The binder covered a mostly helical surface of a DUF1040 family protein from Herbaspirillum sp. SJZ107, where charged and polar side chains mingled with hydrophobic ones. All structures and binding outcomes here were computed by a model, not measured.

Target sequence: MPTMRDPARIDEVLKLLREVWTLEPDLRLGQLIYNAARISEPGLSDVFSIEDSSLYKGLARYLEQIQVDRSLKPTNE

Starting nanobody: EVQLVESGGGLVQAGGSLRLSCAASGFTIVRQPFYWYRQAPGKEREWVAAIGVVGHADYADSVKGRFTISRDNSKNTVYLQMNSLKPEDTAVYYCNVLDLPPGGLAKEYWGQGTQVTVSS

Modelled complex:
Amino acid sequence: MPTMRDPARIDEVLKLLREVWTLEPDLRLGQLIYNAARISEPGLSDVFSIEDSSLYKGLARYLEQIQVDRSLKPTNE
Amino acid sequence: EVQLVESGGGLVQAGGSLRLSCAASGFTIVRQPFYWYRQAPGKEREWVAAIGVVGHADYADSVKGRFTISRDNSKNTVYLQMNSLKPEDTAVYYCNVLDLPPGGLAKEYWGQGTQVTVSS
């Protein structure tokens, strides 16, 4: 039997998605999701098929990349 | 011009080790995740390992504990250390980088591949 998906993952994914998107506000949501999916599954031809756990990993890697980029070019003021 | 060049493949006995290298030119690797894939004859290309910009590594279940991905940003190079090799590891190994421009879509680049053959 297939394993039921845990509804608690929804809030975790949405919190991370919001965090990444807030740092890349010029992307449309679909572009952000596409980029995250490509990070975890490069060569991906079909975003429809990505599992939520893979997309979450992609979002986490995306956040890391943005944070590294910003620490190498500190802004600010 | 962006190029990825794999090297370090060859023929090795089962139980042996190889270290693959992926040398990047035409851009600096410090800000991009890198990946290794492999493709055996008659099979689809499969993901093997990934390394993120802060050095977090992930592996396919079939290679966990045997393979180690690493990066040396000063040499603009990514490595795959392959230990305890098995005949089923025989494949062409490809490195792949994902470029994520600010405000833009991801773009990927592939190397030409290096052959790894593991004899029994």

Residues are numbered sequentially along each chain, without an antibody numbering scheme. Each round altered the nanobody and was compared with the parent sequence, the best design up to that point.

The first round combined V53I and H56V in CDR2. V53 had rested against target E64, Q65 and V68, while H56 hydrogen-bonded to target R61 and E64. Predicted affinity fell. The model could not place the variant reliably. Valine cannot make histidine's side-chain hydrogen bonds, though the larger isoleucine may also have contributed.

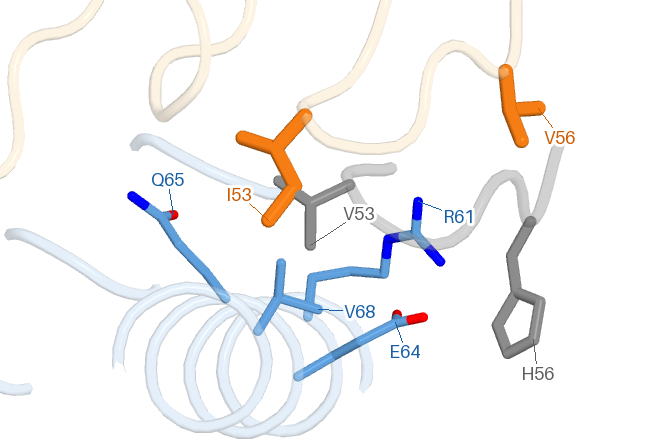
V53I and H56V near target R61, E64, Q65 and V68, with old side chains in gray, new ones in orange and target residues in blue. In every panel, a dashed line is a polar contact in that particular model; the text goes by what most predictions agree on, which may be fewer bonds.

L98I and L105E came next, both in CDR3. L98 had packed against target R38 and I39, and L105 against target Q31 and Y34. The pair was predicted to bind more weakly. With no dependable structure, either the altered branching at 98 or the charge at a packing position could have been responsible.

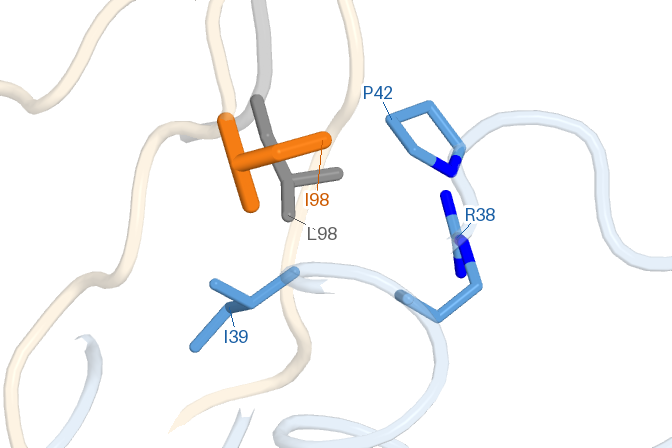
L98I beside target R38, I39 and P42.

L98F then put an aromatic ring in place of the leucine lying against target R38 and I39. The result was a predicted loss. Its binding arrangement was uncertain, but the larger, flatter side chain may have fitted the space poorly.

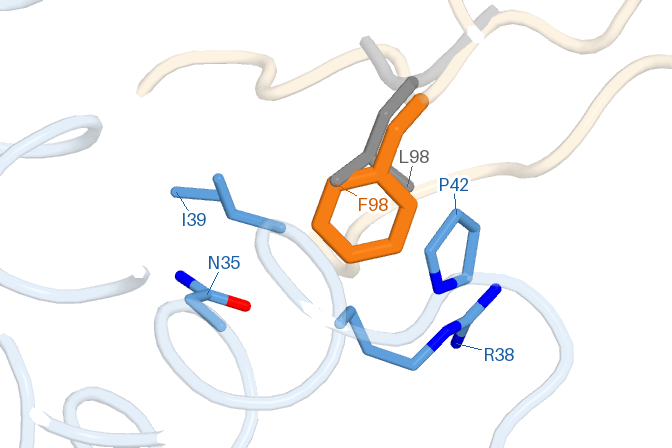
L98F, laid onto the parent's pose, near target N35, R38, I39 and P42.

G104E added a side chain to a CDR3 glycine whose backbone hydrogen-bonded to target N35. This variant was a better predicted binder and became the parent sequence. The backbone bond remained, but the glutamate made no new contact, and packing was lost between binder L100 and target Y62 and between binder A106 and target N35 and R38. The contacts did not explain the gain.

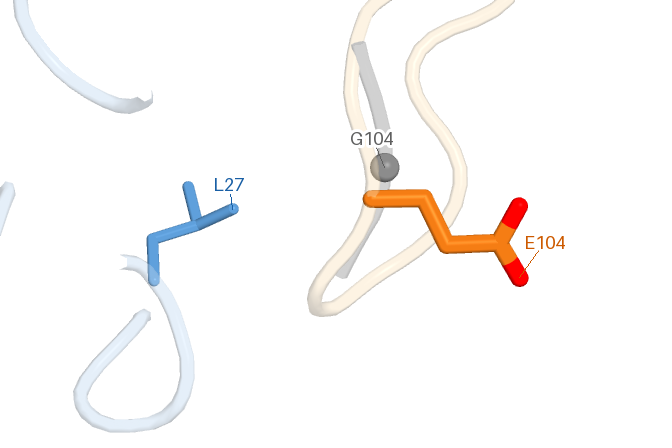
G104E with target L27.

The following round paired R31W in CDR1 with P102K in CDR3. R31 had a backbone hydrogen bond to target Q65 and a salt bridge with target D69, although it also lay near the like-charged target K73. P102 only grazed target E24. Predicted affinity fell sharply. No reliable complex emerged; losing the salt bridge was a plausible cause, but the lysine's part was unknown.

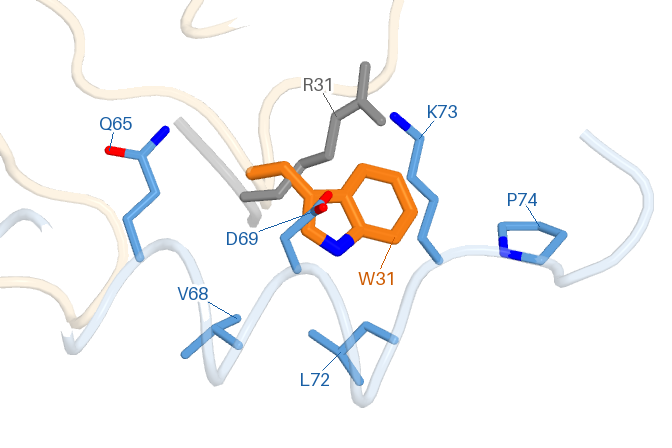
R31W near target Q65, D69, L72 and K73.

P33F in CDR1 was tried with L105I. P33 had hardly reached target Q65, while L105 lay against target Q31 and Y34. The variant was predicted to bind more tightly, and both substitutions entered the parent sequence. F33 packed against target I39, R61 and Q65, and I105 kept the contact with target Y34. Binder L100 regained target Y62 and added a backbone hydrogen bond to target Q65, while binder V53 lost target E64. The ring may have filled underused space, though its effect was not separated from the isoleucine's.

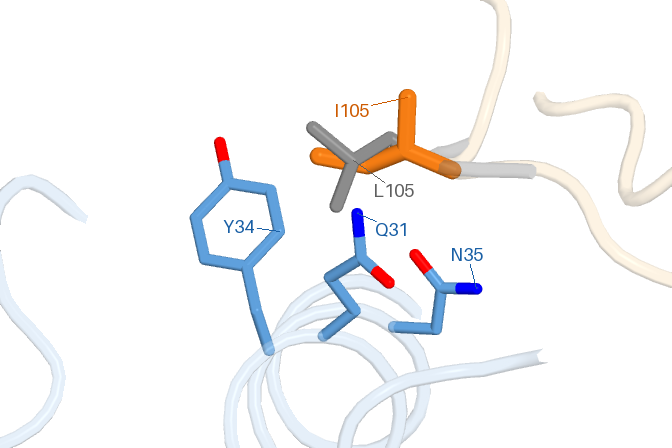
L105I beside target Q31, Y34 and N35.

P102L and E104D changed a proline that skimmed target E24 and D69 and a glutamate whose backbone bonded to target N35. A large predicted loss followed. L102 touched the same residues just as lightly, and D104 kept the backbone bond, so the contacts offered no explanation.

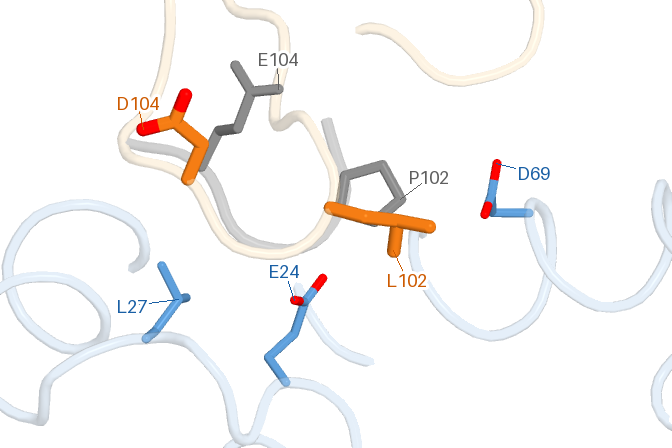
E104D and P102L near target E24, L27 and D69.

Y35F in CDR1 was combined with P102S. The binder's Y35 had hydrogen-bonded to the backbone of target I39 and packed against target P42; P102 sat at the fringe of target E24 and D69. This was a poorer predicted binder. F35 kept the packing but, lacking a hydroxyl, lost the bond. S102 gained a hydrogen bond to target E24, and binder Y37 one to the backbone of target P42. These may not have compensated for the missing hydroxyl.

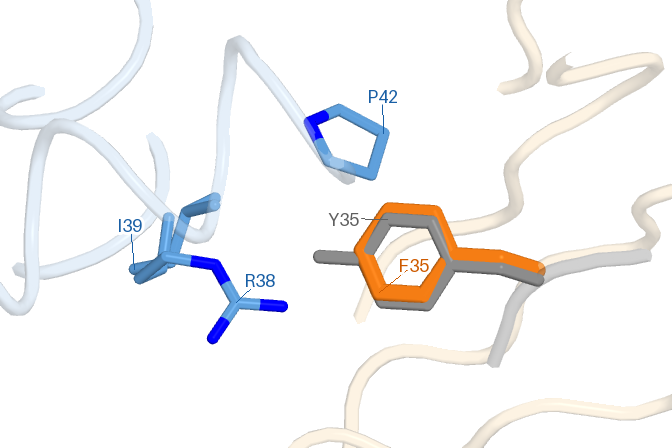
Y35F beside target R38, I39 and P42.

Another round brought together D58N in CDR2 and G103R in CDR3. D58 had formed salt bridges with target K57 and R61, and the G103 backbone bonded to target E24. The variant was predicted to bind much more weakly. R103 found a salt bridge with target D26, but neutral N58 only brushed target R61. Binder H56 also lost its hold on target R61, and binder L100 its bond to target Q65. The new charge pair apparently did not make up for the interactions surrendered.

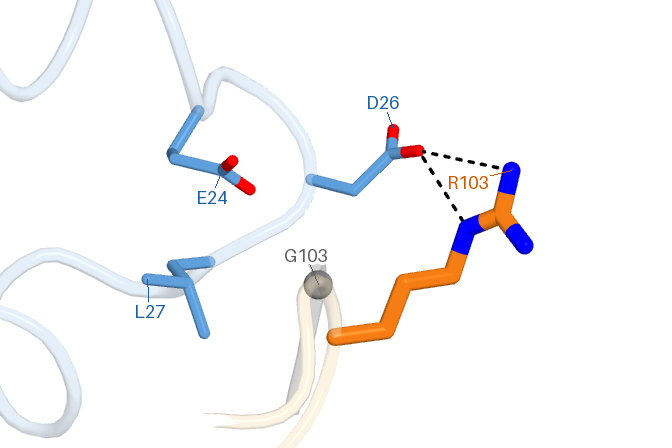
G103R near target E24, D26 and L27.

I105P replaced the isoleucine that lay against target Y34. Predicted affinity dropped. The proline held no lasting contact, and backbone hydrogen bonds disappeared from binder R31 and L100 to target Q65 and from binder E104 to target N35. Packing at 105 may have helped seat the wider interface, and proline's constrained backbone could have added to the disturbance.

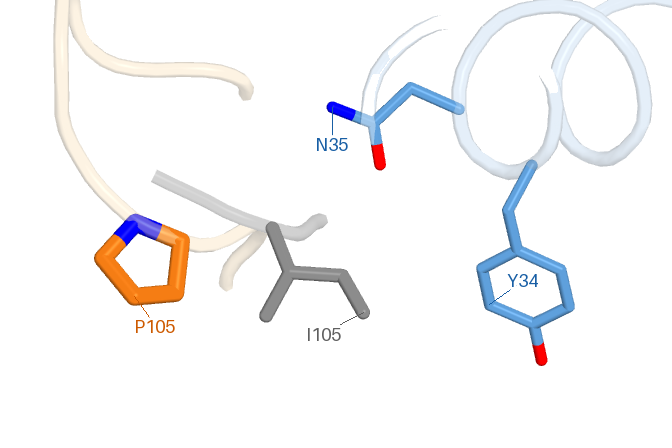
I105P beside target Y34 and N35.

L98M and E104V altered the leucine against target R38 and I39 and the glutamate whose backbone met target N35. Together they gave a large predicted loss. Both new residues preserved those contacts, but binder R31 and L100 lost their backbone bonds to target Q65. A subtle change in seating was possible, with neither substitution singled out.

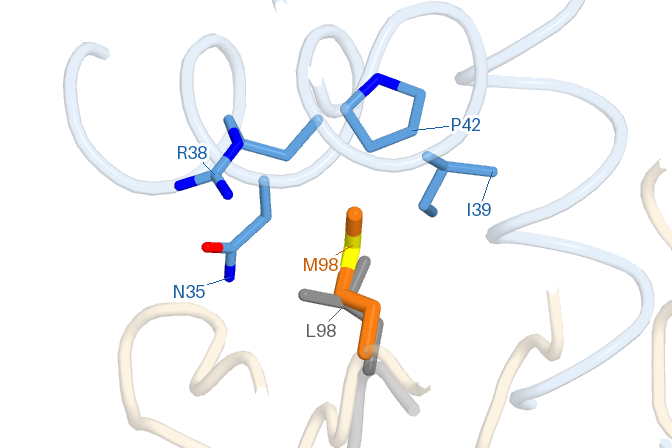
L98M near target N35, R38, I39 and P42.

H56N exchanged the histidine that hydrogen-bonded to target R61 and E64 for a smaller polar residue. Predicted affinity was essentially unchanged, and the parent sequence stayed. N56 still packed against target R61 and bonded to target E64, suggesting that the hydrogen bond to the arginine was dispensable.

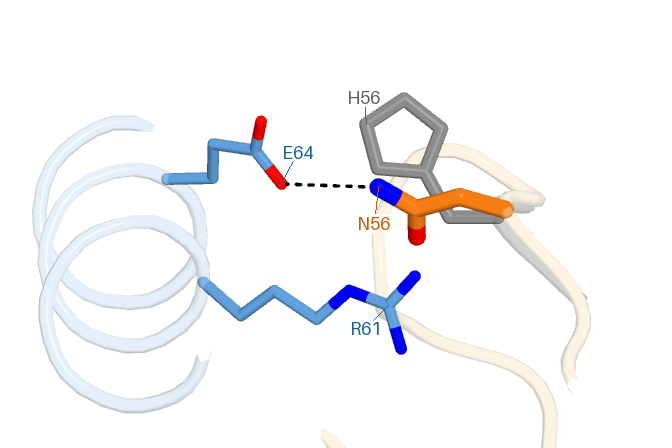
H56N with target R61 and E64.

I105H put a polar ring where isoleucine had met target Y34. It was a poorer predicted binder. H105 kept no consistent contact, and binder R31 lost its backbone bond to target Q65. As with proline, failure to pack against the tyrosine was a likely reason.

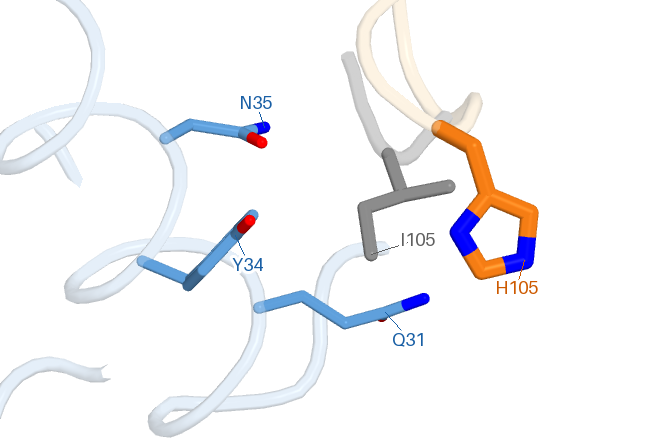
I105H near target Q31, Y34 and N35.

L98A cut the side chain against target R38 and I39 down to a methyl group. Predicted affinity fell steeply. The model found no trustworthy arrangement. Since both alanine and phenylalanine had brought predicted losses on their own, this site seemed to need a side chain close to leucine in size and shape.

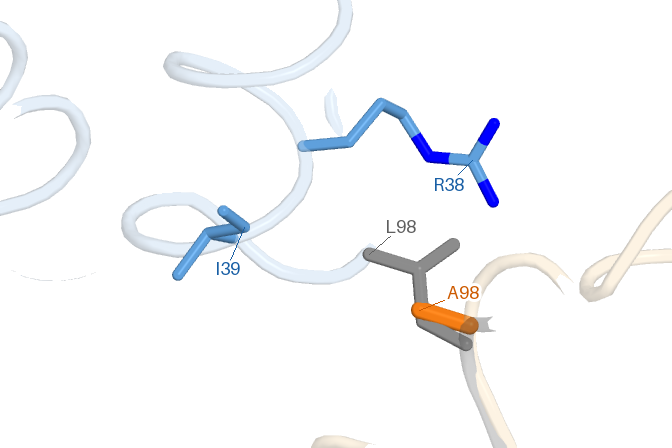
L98A, laid onto the parent's pose, beside target R38 and I39.

F33Y was paired with D58G. F33 had packed against target I39, R61 and Q65, and D58 had bridged to target K57 and R61. The variant was a much poorer predicted binder. Y33 retained the packing and added hydrogen bonds to target Q65 and the backbone of target R61, and binder V30 and R31 gained contacts. However, G58 made no stable contact, and binder L100 lost its bond to target Q65. Both rounds that removed the charge at 58 had brought large predicted losses, which implicated it without isolating it.

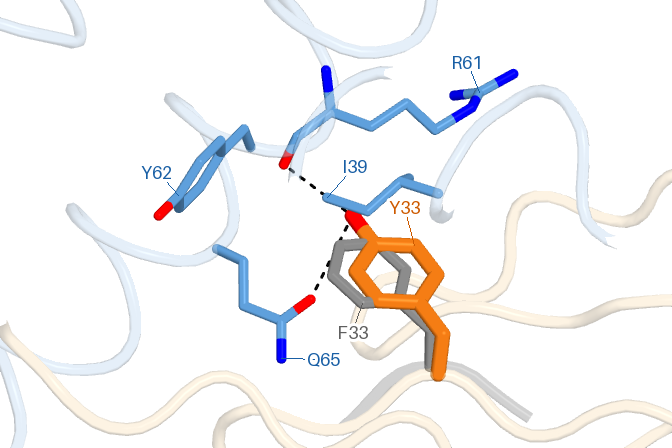
F33Y among target I39, R61, Y62 and Q65.

L100A and P102T were then made together in CDR3. L100 had packed against target N35, I39 and Y62, with a backbone bond to target Q65, whereas P102 scarcely met target E24 and D69. The predicted loss was large. Neither new residue stayed in contact, and the nanobody shifted. Its Y35, Y37 and N96 gained contacts with target R38, while interactions with target I39, P42 and E64 were lost. Removing the leucine probably took away a hydrophobic anchor, though the threonine could have contributed.

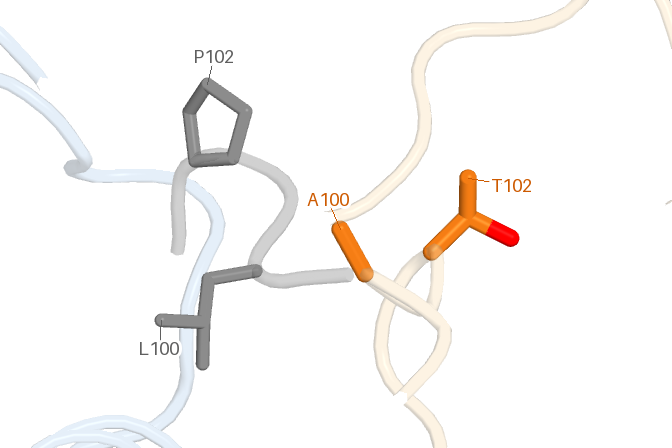
L100A and P102T, with the old binder laid onto the new pose and no target residue close enough to draw.

P102R was combined with A106V in CDR3. P102 had only light contact with target E24 and D69, and the A106 backbone hydrogen-bonded to target N35. Predicted affinity rose, and both substitutions were kept. R102 formed salt bridges with target E24 and D69, hydrogen-bonded to target Q65 and packed against target I66. V106 retained the backbone bond and added packing against target Y34 and R38, while binder L98 lost target I39. A long cationic side chain between two acids and extra hydrophobic bulk at 106 were both plausible contributors. The earlier lysine at 102 had come with R31W, so it did not show whether arginine specifically was needed.

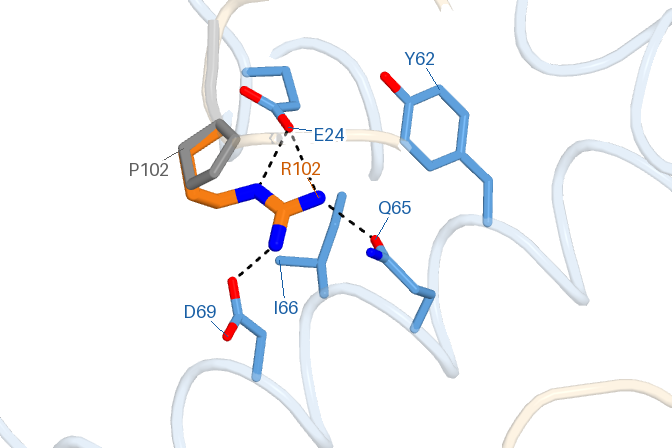
P102R among target E24, Y62, Q65, I66 and D69.

That variant was the best design overall, carrying P33F, P102R, G104E, L105I and A106V. It was predicted to bind much more tightly than the starting nanobody, and its interface was modelled with confidence.

Final nanobody: EVQLVESGGGLVQAGGSLRLSCAASGFTIVRQFFYWYRQAPGKEREWVAAIGVVGHADYADSVKGRFTISRDNSKNTVYLQMNSLKPEDTAVYYCNVLDLPRGEIVKEYWGQGTQVTVSS

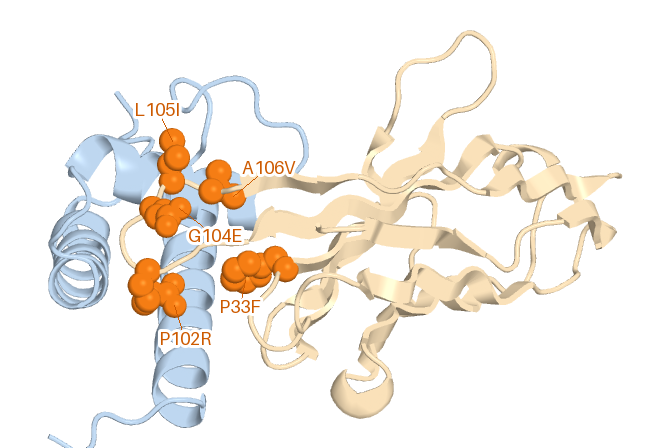
The final complex, with the target in pale blue, the binder in pale orange and side chains that differ from the start as orange spheres.

For this target, the predictions favored well-fitted hydrophobic packing: leucine at binder 98 against target R38, leucine at 100 against target N35, I39 and Y62, and isoleucine at 105 against target Y34. With evidence only from paired substitutions, they also favored phenylalanine at binder 33, valine at 106 and a tyrosine at 35 able to bond to the backbone of target I39.

Around that core they favored complementary charges, again on paired evidence: arginines at binder 31 and 102 facing target D69 and, for 102, target E24, and aspartate at 58 facing target K57 and R61. Glutamate was favored over glycine at binder 104 for no evident reason, and 56 accepted histidine or asparagine. The predictions argued against alanine or phenylalanine at binder 98, proline or histidine at 105, and pairs that shortened L100 or removed the charge of R31 or D58. New polar contacts did not rescue variants that gave up established salt bridges.